# Antibody Fv variants against a gammaproteobacterial CBS domain-containing protein

The starting design was an antibody Fv set against a CBS domain-containing protein from Gammaproteobacteria, mainly through CDR-H1, CDR-H3 and CDR-L2. All structures and outcomes here were computed, so they describe predicted interface quality and have not been checked by experiment.

Target sequence: MRHMPTVTEMMTAFPVHVEEAISLDDALHLMKEHRCHHLPVLNHHDVVGLLTLADIELARQPGHSARDIKELTVGDMCQRSVPQVDLHIRLDVVLDMMADEGLDAVLIMRHDRLAGILTAQDACRGFAHWLKKEYLPDNDPSVA

Starting design: VH: QVQLQESGPGLVKPSQTLSLTCSFSGFSNPRVKYDDGWIRQPSGKGLEWLAYITYDGRTVYNPSLKSRLTISKDTSKNQVSLKITSVTAADTAVYFCARLGRRTINYWGQGTLVTVSS VL: DIQMTQSTSSLSASVGDRVTITCRASQRIKQYVAWYQQKPGKAVKLLIYYSVVWFSGVPSRFSGSGSGTDYTLTISSLQQEDFATYFCQQKLSTPITFGQGTKLEIK

In silico complex, binder last:
Amino acid sequence: MRHMPTVTEMMTAFPVHVEEAISLDDALHLMKEHRCHHLPVLNHHDVVGLLTLADIELARQPGHSARDIKELTVGDMCQRSVPQVDLHIRLDVVLDMMADEGLDAVLIMRHDRLAGILTAQDACRGFAHWLKKEYLPDNDPSVA
Amino acid sequence: QVQLQESGPGLVKPSQTLSLTCSFSGFSNPRVKYDDGWIRQPSGKGLEWLAYITYDGRTVYNPSLKSRLTISKDTSKNQVSLKITSVTAADTAVYFCARLGRRTINYWGQGTLVTVSS
Amino acid sequence: DIQMTQSTSSLSASVGDRVTITCRASQRIKQYVAWYQQKPGKAVKLLIYYSVVWFSGVPSRFSGSGSGTDYTLTISSLQQEDFATYFCQQKLSTPITFGQGTKLEIK
Repeated sequence: MRHMPTVTEMMTAFPVHVEEAISLDDALHLMKEHRCHHLPVLNHHDVVGLLTLADIELARQPGHSARDIKELTVGDMCQRSVPQVDLHIRLDVVLDMMADEGLDAVLIMRHDRLAGILTAQDACRGFAHWLKKEYLPDNDPSVA
Repeated sequence: QVQLQESGPGLVKPSQTLSLTCSFSGFSNPRVKYDDGWIRQPSGKGLEWLAYITYDGRTVYNPSLKSRLTISKDTSKNQVSLKITSVTAADTAVYFCARLGRRTINYWGQGTLVTVSS
Repeated sequence: DIQMTQSTSSLSASVGDRVTITCRASQRIKQYVAWYQQKPGKAVKLLIYYSVVWFSGVPSRFSGSGSGTDYTLTISSLQQEDFATYFCQQKLSTPITFGQGTKLEIK
């Protein structure tokens, strides 16, 4: 009970990412291949945004952009104001922010480079793991 | 490329109504919902928040100016407007439009100077 | 109303310096401090929010810290383009309020 889990212990380290010029269709295939719903958007090493499955699904609804859906890129649809925090920040500060601001993902940075992504799903999974570790017998961790 | 552009009269006479309009462009993701607002800065002085209008149309005003302010938006033109009635010299300032997050002012325009003078 | 106070109105510094700008809230604000950069004739830029979070595209030489009522913005190695006026802000409650600004000038 004395050790607070760190951001790096809960995050998805070195997440799959895309560039702005990639098509939404290619981005969707990448999400399926890696079984993820969040893709950080980078130009070289610089974070420019975040693309989610919900962003792609919104682009497919009637009344969106005048361009053909097949012509839309990650740069056209990504969220450009994505929260970024240092990897040394306390986990409770990040989780409080996610809850208070209704965020489903935060980017984790080391200096100017992307180190990871912390999703709400990661936080749920991480907390479940912490609870099992703290309140279940050491030699039978599968008991819920 | 995100852009916010203020448009206003430059010069307004005392007791008249000041009208400002802001046009937004480059915001391509419709899942992101913004509140739209106005901030002003008198010469050599600090910033003063005036009003914002929420995504769903609710208006919020600075209580010190509330009786003189009206904020509105035109979603078909992607514009937000502010009116200030019964202006005086104290209303001379640079006026900024902005797109707001829940706790933040995420994007600002370059500002437009409005001078109230007879 | 929550008042935000930046006690220093002007700082002089040289390129490469470490600069710290402070902001005090009239009451505890739970990390809900944002920092802005203002240059004449240009759009104001959000740098840091929630006291410690980088807005998109902000270089890591900018950092925020603080708790309770006392908050800081630090520029770890000042660049030529960093000479500007810096404001803190709260939107925990209305009215939205700002610090008076700290102008960072070339020495």

Residues are numbered sequentially along each chain, not by an antibody scheme. Binder residues are marked heavy or light.

Heavy Ser28 to Arg31 lay against target Ala54, Asp55, Leu58, Asp76 and Met77. Heavy Arg102 and light Tyr32 met an acidic helical patch at target Asp100 and Glu101. CDR-L2 followed the target from Arg80 to Asp86, and light Ser60, in the framework, reached target Asp112. Each variant was made from the best design so far, the incumbent, and compared with it.

## The heavy-chain loops

Heavy I105V shortened a CDR-H3 isoleucine that had no lasting contact with the target. The modelled interface was essentially unchanged, and the starting design remained the incumbent. Valine made no lasting contact either, so the missing methyl group probably mattered little.

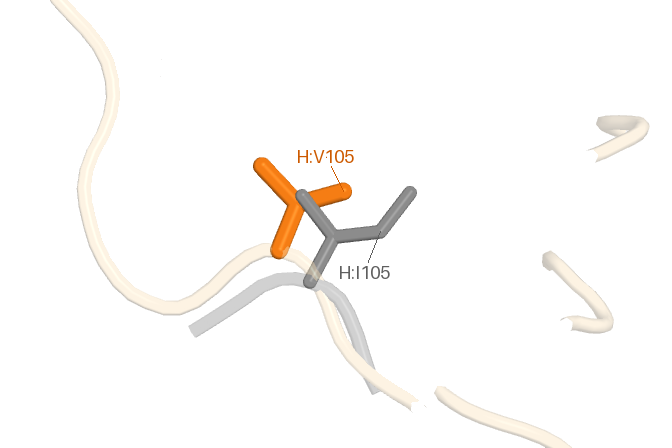
Heavy I105V, with the old side chain in gray and the new one in orange; target residues, blue in close-ups, are too distant to appear here. The close-ups each come from a single predicted structure, whose polar contacts are dashed; only those that persist from model to model count as bonds in the text.

Heavy S28T+R31K+R102F changed two loops together. Heavy Ser28 had hydrogen-bonded to the backbone of target Asp76, and heavy Arg31 had rested against target Ala54 and Leu58. Heavy Arg102 had bonded to the backbone of target Asp100 and formed a salt bridge with Glu101. The combination was expected to hurt badly and was dropped. The Fv could not be placed reliably, leaving no new contacts to interpret. Losing a positive charge beside an acidic patch was a plausible cause, but the mutations could not be judged separately.

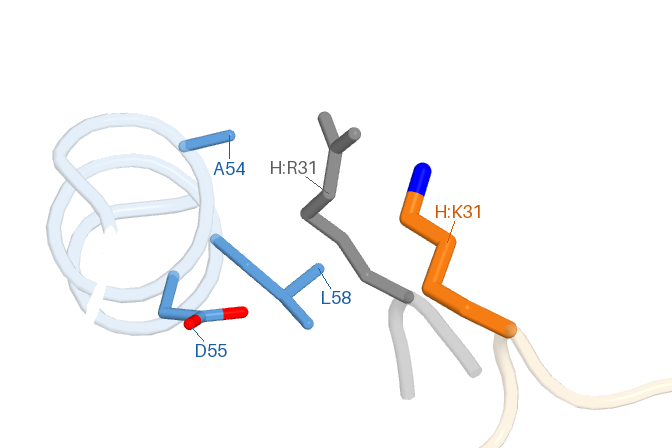
Heavy R31K beside target Ala54, Asp55 and Leu58.

Heavy S28L alone replaced the serine that bonded to the backbone of target Asp76. The modelled interface improved, and this variant became the incumbent. Leucine gave up the hydrogen bond and lay against Asp76 instead. An exposed hydrogen bond competes with water, so covering more surface may have been worth the exchange.

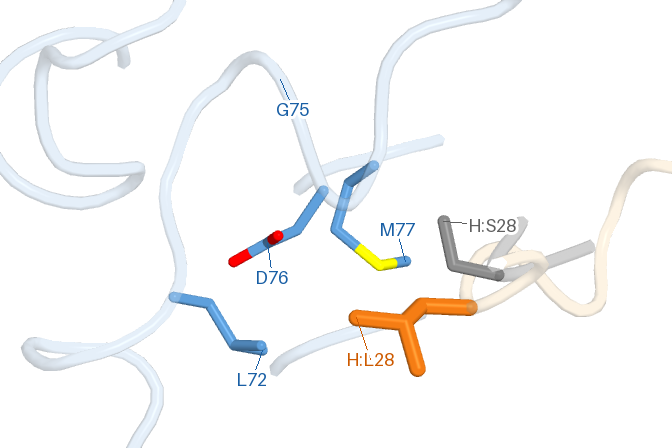
Heavy S28L with target Leu72, Gly75, Asp76 and Met77.

Next door, heavy N29H altered an asparagine that hydrogen-bonded to target Asp55 and the Met77 backbone while also leaning on Met77. This mutation was expected to help and was carried forward. Histidine kept the hydrogen bonds and settled against target Gln79, although light Phe55 lost its contact with target Ser81. The imidazole ring seemed to preserve the amide's polar role while offering a broader face for packing.

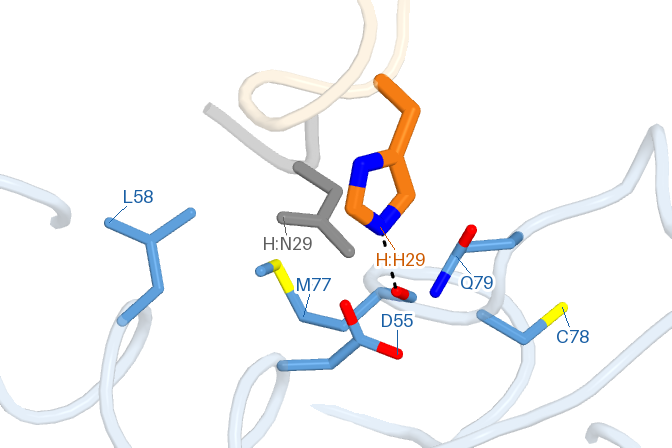
Heavy N29H among target Asp55, Leu58, Met77, Cys78 and Gln79.

## CDR-L2 and the target strand

Light W54Y exchanged one aromatic residue for another. The tryptophan had made a backbone-to-backbone hydrogen bond with target Gln84 and spread across Gln84, Val85, Asp86 and Met109. The modelled interface deteriorated, so tryptophan stayed. Tyrosine retained the backbone bond and the contacts with target Val85 and Asp86, but no longer packed against Gln84 or Met109. Its single ring was probably too small to cover the same surface.

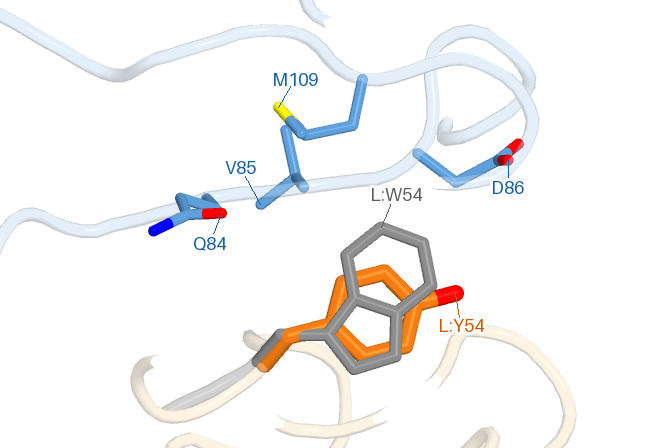
Light W54Y against target Gln84, Val85, Asp86 and Met109.

## Around the acidic helices

Heavy G101L added a side chain at a CDR-H3 glycine that made no persistent target contact. It was expected neither to help nor to hurt, and the incumbent stood. Leucine did not engage the target, but contacts shifted elsewhere. Light Tyr32 left target Glu101 to hydrogen-bond with Asp100, light Lys91 gained a salt bridge to target Glu101, and heavy Arg102 lost its bond to the target Asp100 backbone. These gains and losses may have cancelled out.

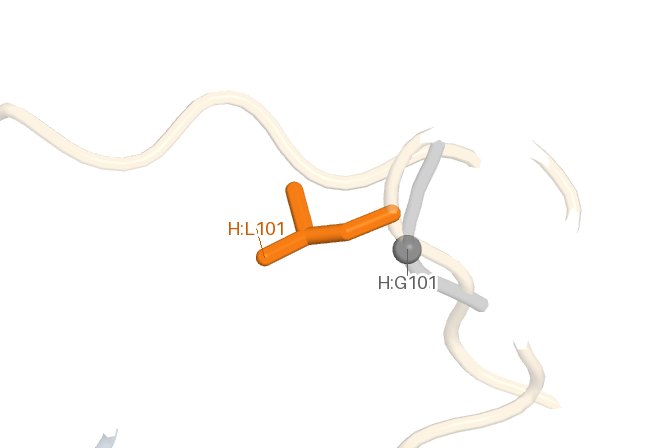
Heavy G101L, with no target residue near enough to be drawn.

Heavy R31Y replaced an arginine that, in the incumbent, lay along target Ala54, Asp55 and Leu58 and formed a salt bridge with Asp55. The modelled interface deteriorated sharply, and arginine was retained. Tyrosine touched target Leu58, His64 and Met77 and hydrogen-bonded to His64. Meanwhile, heavy Pro30 came away from target Leu58, and light Ser56 lost its bond to the target Arg80 backbone. The new contacts apparently could not repay these losses and the missing charge pair.

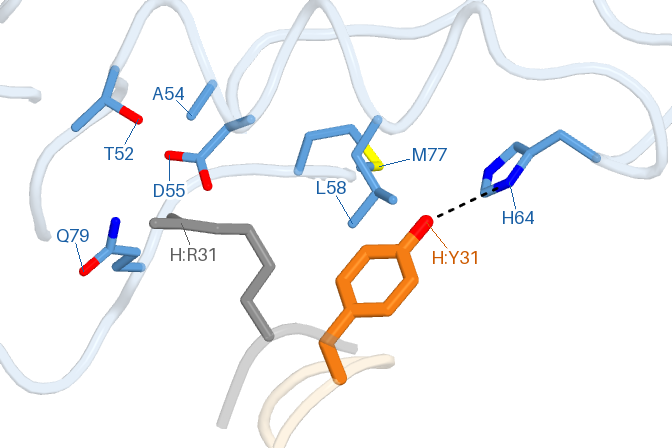
Heavy R31Y with nearby target residues, including Ala54, Asp55, Leu58, His64 and Met77.

The next variant was heavy H29F + heavy R102V + light V52M. Heavy His29 had bonded to target Asp55 and the Met77 backbone and rested on Gln79. Heavy Arg102 had engaged target Asp100 and Glu101, and light Val52 had touched target Ile89. Together the mutations were expected to hurt severely, and none was kept. No dependable arrangement of the complex emerged. Stripping polar partners from both acidic sites could account for this, although the longer methionine might also have contributed.

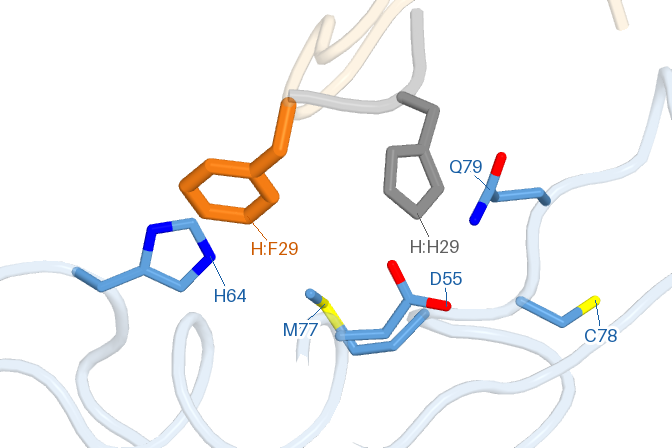
Heavy H29F, laid onto the earlier design's pose, near target Asp55, His64, Met77, Cys78 and Gln79.

Heavy R102K kept the positive charge of an arginine that bonded to the target Asp100 backbone and met Glu101 through both packing and a salt bridge. The modelled interface held level, and the incumbent was unchanged. Lysine preserved the backbone bond, while neighbouring heavy Arg103 took over the salt bridge to target Glu101. This suggested that the patch needed a nearby positive charge more than a particular arginine.

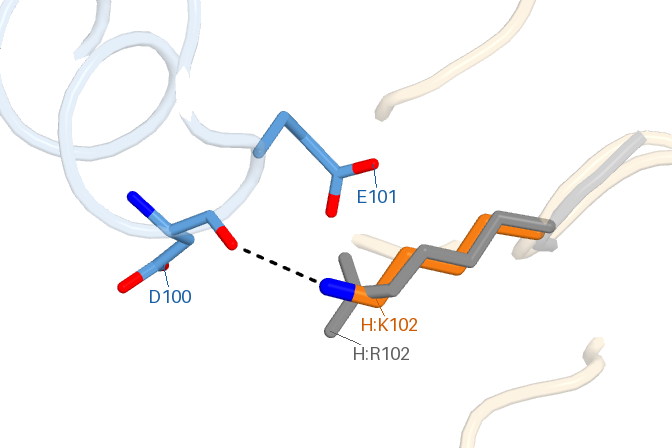
Heavy R102K beside target Asp100 and Glu101.

## The light-chain face and neighbouring heavy loops

Light V53D put a carboxylate where valine had nestled among target Pro83, Val85 and Met97. A large deterioration of the modelled interface followed, and valine stayed. The variant could not be positioned on the target with any certainty. Aspartate would probably have had to shed water in this nonpolar patch, with no countercharge to compensate.

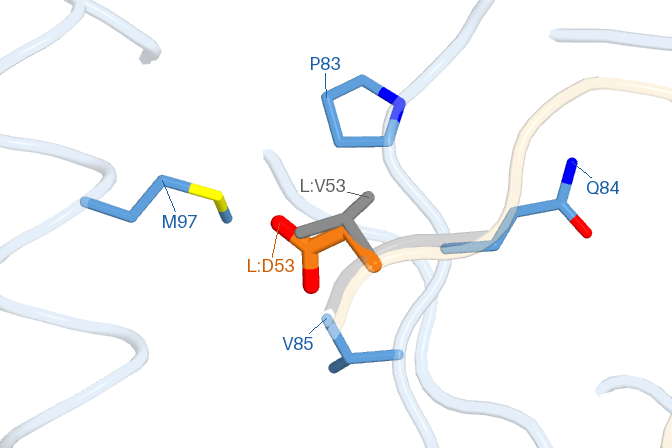
Light V53D, laid onto the earlier design's pose, with target Pro83, Gln84, Val85 and Met97.

Heavy G101L + light Q31R + light Y32H combined changes in CDR-H3 and CDR-L1. Heavy Gly101 had no regular target partner, light Gln31 had grazed target Val93, and light Tyr32 had packed against target Glu101 and hydrogen-bonded to it. The set was expected to help, and all three mutations entered the incumbent.

Light Arg31 lay against target Val93, despite the like charge of target Arg90 nearby. Light His32 and light Tyr50 gained packing with target Asp100, and light Lys91 formed a salt bridge with target Glu101. Heavy Leu101 still had no lasting contact. Closer packing along the helix may explain the gain. Heavy G101L alone had produced the same salt bridge without a net benefit, so the light mutations probably contributed, but neither was tested separately.

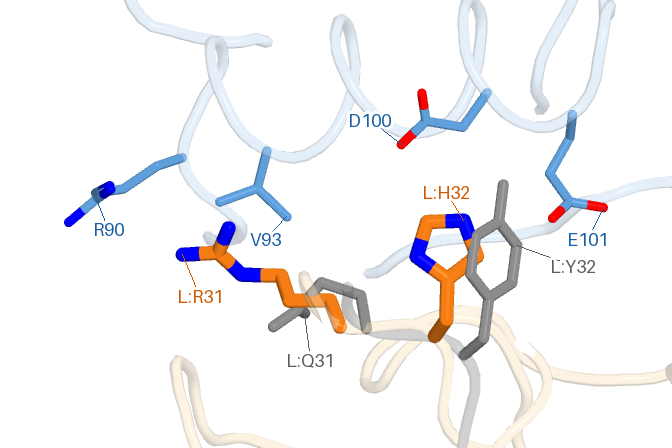
Light Q31R+Y32H with target Arg90, Val93, Asp100 and Glu101.

Heavy N106Q lengthened a CDR-H3 asparagine that only brushed target Ser81. It made no appreciable difference to the modelled interface and was not adopted. Glutamine touched Ser81 just as lightly, and light Phe55 regained its contact with that target residue. The position seemed too peripheral for an extra methylene to matter.

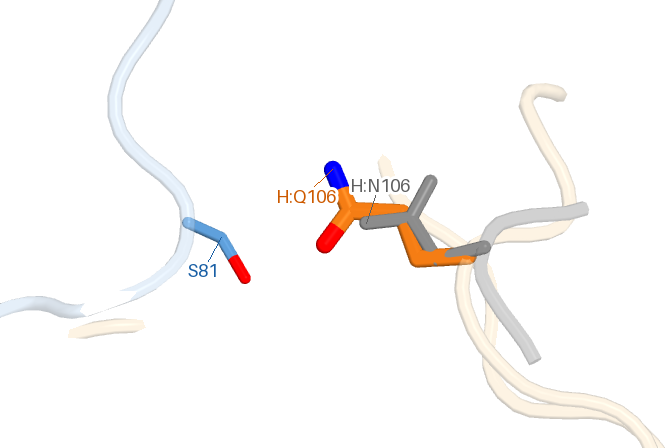
Heavy N106Q near target Ser81.

Light W54N placed a small amide where tryptophan had covered target Gln84 to Asp86 and Met109 and paired with the Gln84 backbone. The change was expected to hurt and was discarded. Asparagine held no stable contact. Light Ser56 also lost its bond to target Arg80, and light Ser60 lost its packing with target His111 and its backbone bond to Asp112. The indole may therefore have been steadying this whole stretch of the light chain.

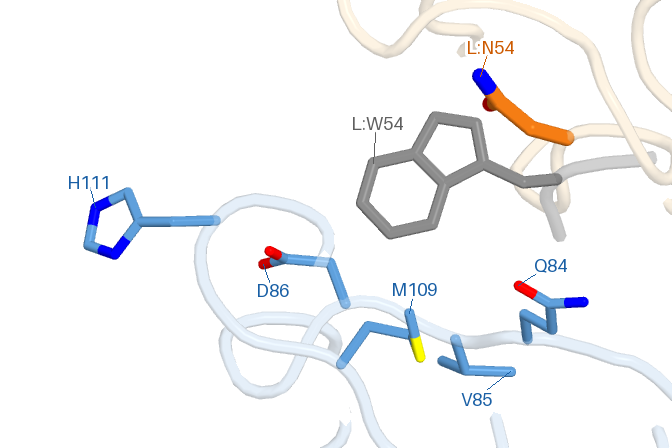
Light W54N with target Gln84, Val85, Asp86, Met109 and His111.

In CDR-H1, heavy V32Q replaced a valine in glancing contact with target Gln79. The modelled interface was about as good as before, leaving the incumbent in place. Glutamine skimmed target Gln79 and Ser81 without engaging either firmly, as might be expected at the rim of an interface.

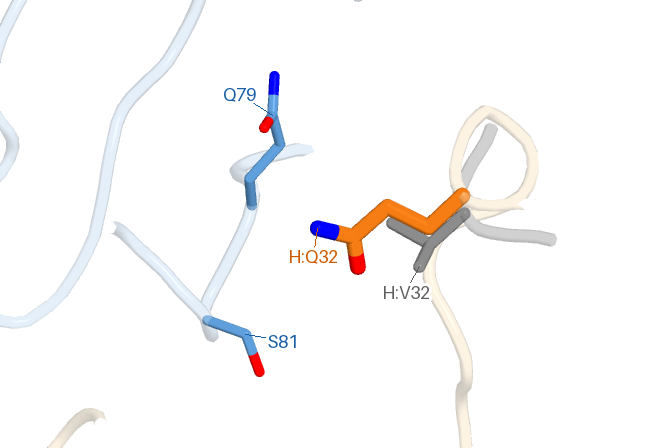
Heavy V32Q beside target Gln79 and Ser81.

## The strand surface and its adjoining loop

Light W54R substituted a long, charged side chain for the tryptophan lying over target Gln84, Val85, Asp86 and Met109. The modelled interface deteriorated, and the variant was set aside. Arginine formed a salt bridge with target Asp112 but gave up the strand contacts. Elsewhere, light Val52, Val53 and Ser60 lost their packing with target Ile89, Val85 and His111, respectively. A new charge pair was apparently a poor trade for broad surface contact.

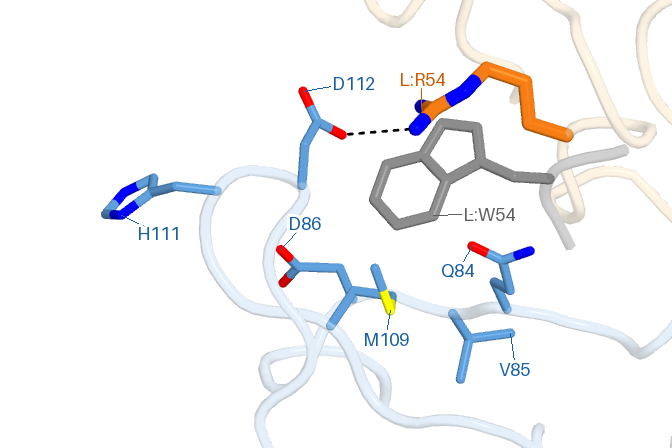
Light W54R among target Gln84, Val85, Asp86, Met109, His111 and Asp112.

Light W54K put lysine in place of the same tryptophan, with its strand packing and backbone bond to target Gln84. This too was expected to hurt, and the incumbent kept tryptophan. Lysine scarcely reached Gln84, light Val53 parted from target Val85, and light Ser60 lost its contact with target His111 and its backbone bond to Asp112. As with the other replacements, the likely problem was the absence of a large, flat ring system.

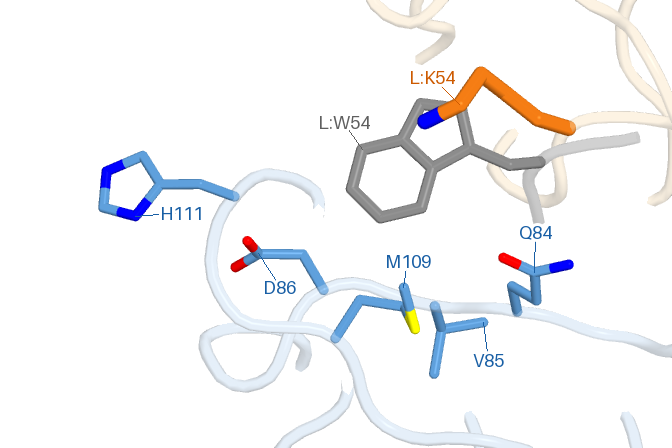
Light W54K with target Gln84, Val85, Asp86, Met109 and His111.

## The interface as a whole

The best design carried heavy S28L+N29H+G101L and light Q31R+Y32H. Its modelled interface was greatly improved over the start and was predicted with confidence.

Final design: VH: QVQLQESGPGLVKPSQTLSLTCSFSGFLHPRVKYDDGWIRQPSGKGLEWLAYITYDGRTVYNPSLKSRLTISKDTSKNQVSLKITSVTAADTAVYFCARLLRRTINYWGQGTLVTVSS VL: DIQMTQSTSSLSASVGDRVTITCRASQRIKRHVAWYQQKPGKAVKLLIYYSVVWFSGVPSRFSGSGSGTDYTLTISSLQQEDFATYFCQQKLSTPITFGQGTKLEIK

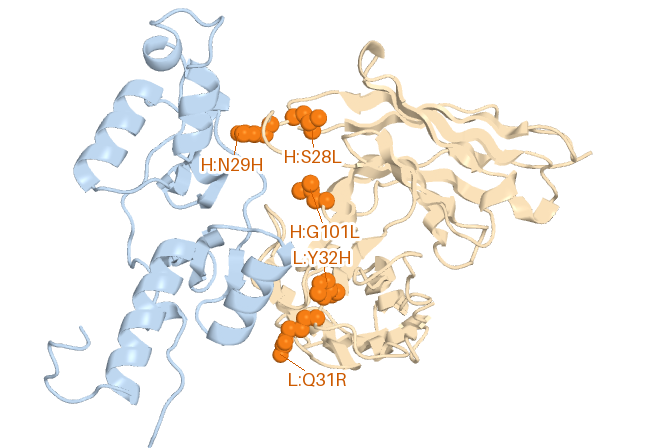
The final complex, with the target in pale blue, the binder in pale orange and the side chains that differ from the start as orange spheres.

Along the target strand, the predictions favored tryptophan at light 54, over target Gln84 to Asp86 and Met109, and a nonpolar residue such as valine at light 53. Near target Asp55, they favored arginine at heavy 31 and a hydrogen-bonding residue at heavy 29, with histidine ahead of asparagine. Leucine was preferred to serine at heavy 28, although its contact with target Asp76 was not evident in the final complex.

At target Asp100 and Glu101, the predictions supported a positive residue at heavy 102, either arginine or lysine. Light Arg31 and His32 were favored as a set with heavy Leu101. Single mutations at heavy 32, 101, 105 and 106, which had little or no target contact, changed little. The changes to avoid, by these predictions, were replacing light Trp54, putting an acidic residue into the nonpolar patch at light 53, and trading the charged or hydrogen-bonding partners of the target's acidic residues for aromatic or aliphatic side chains that cannot fill those roles.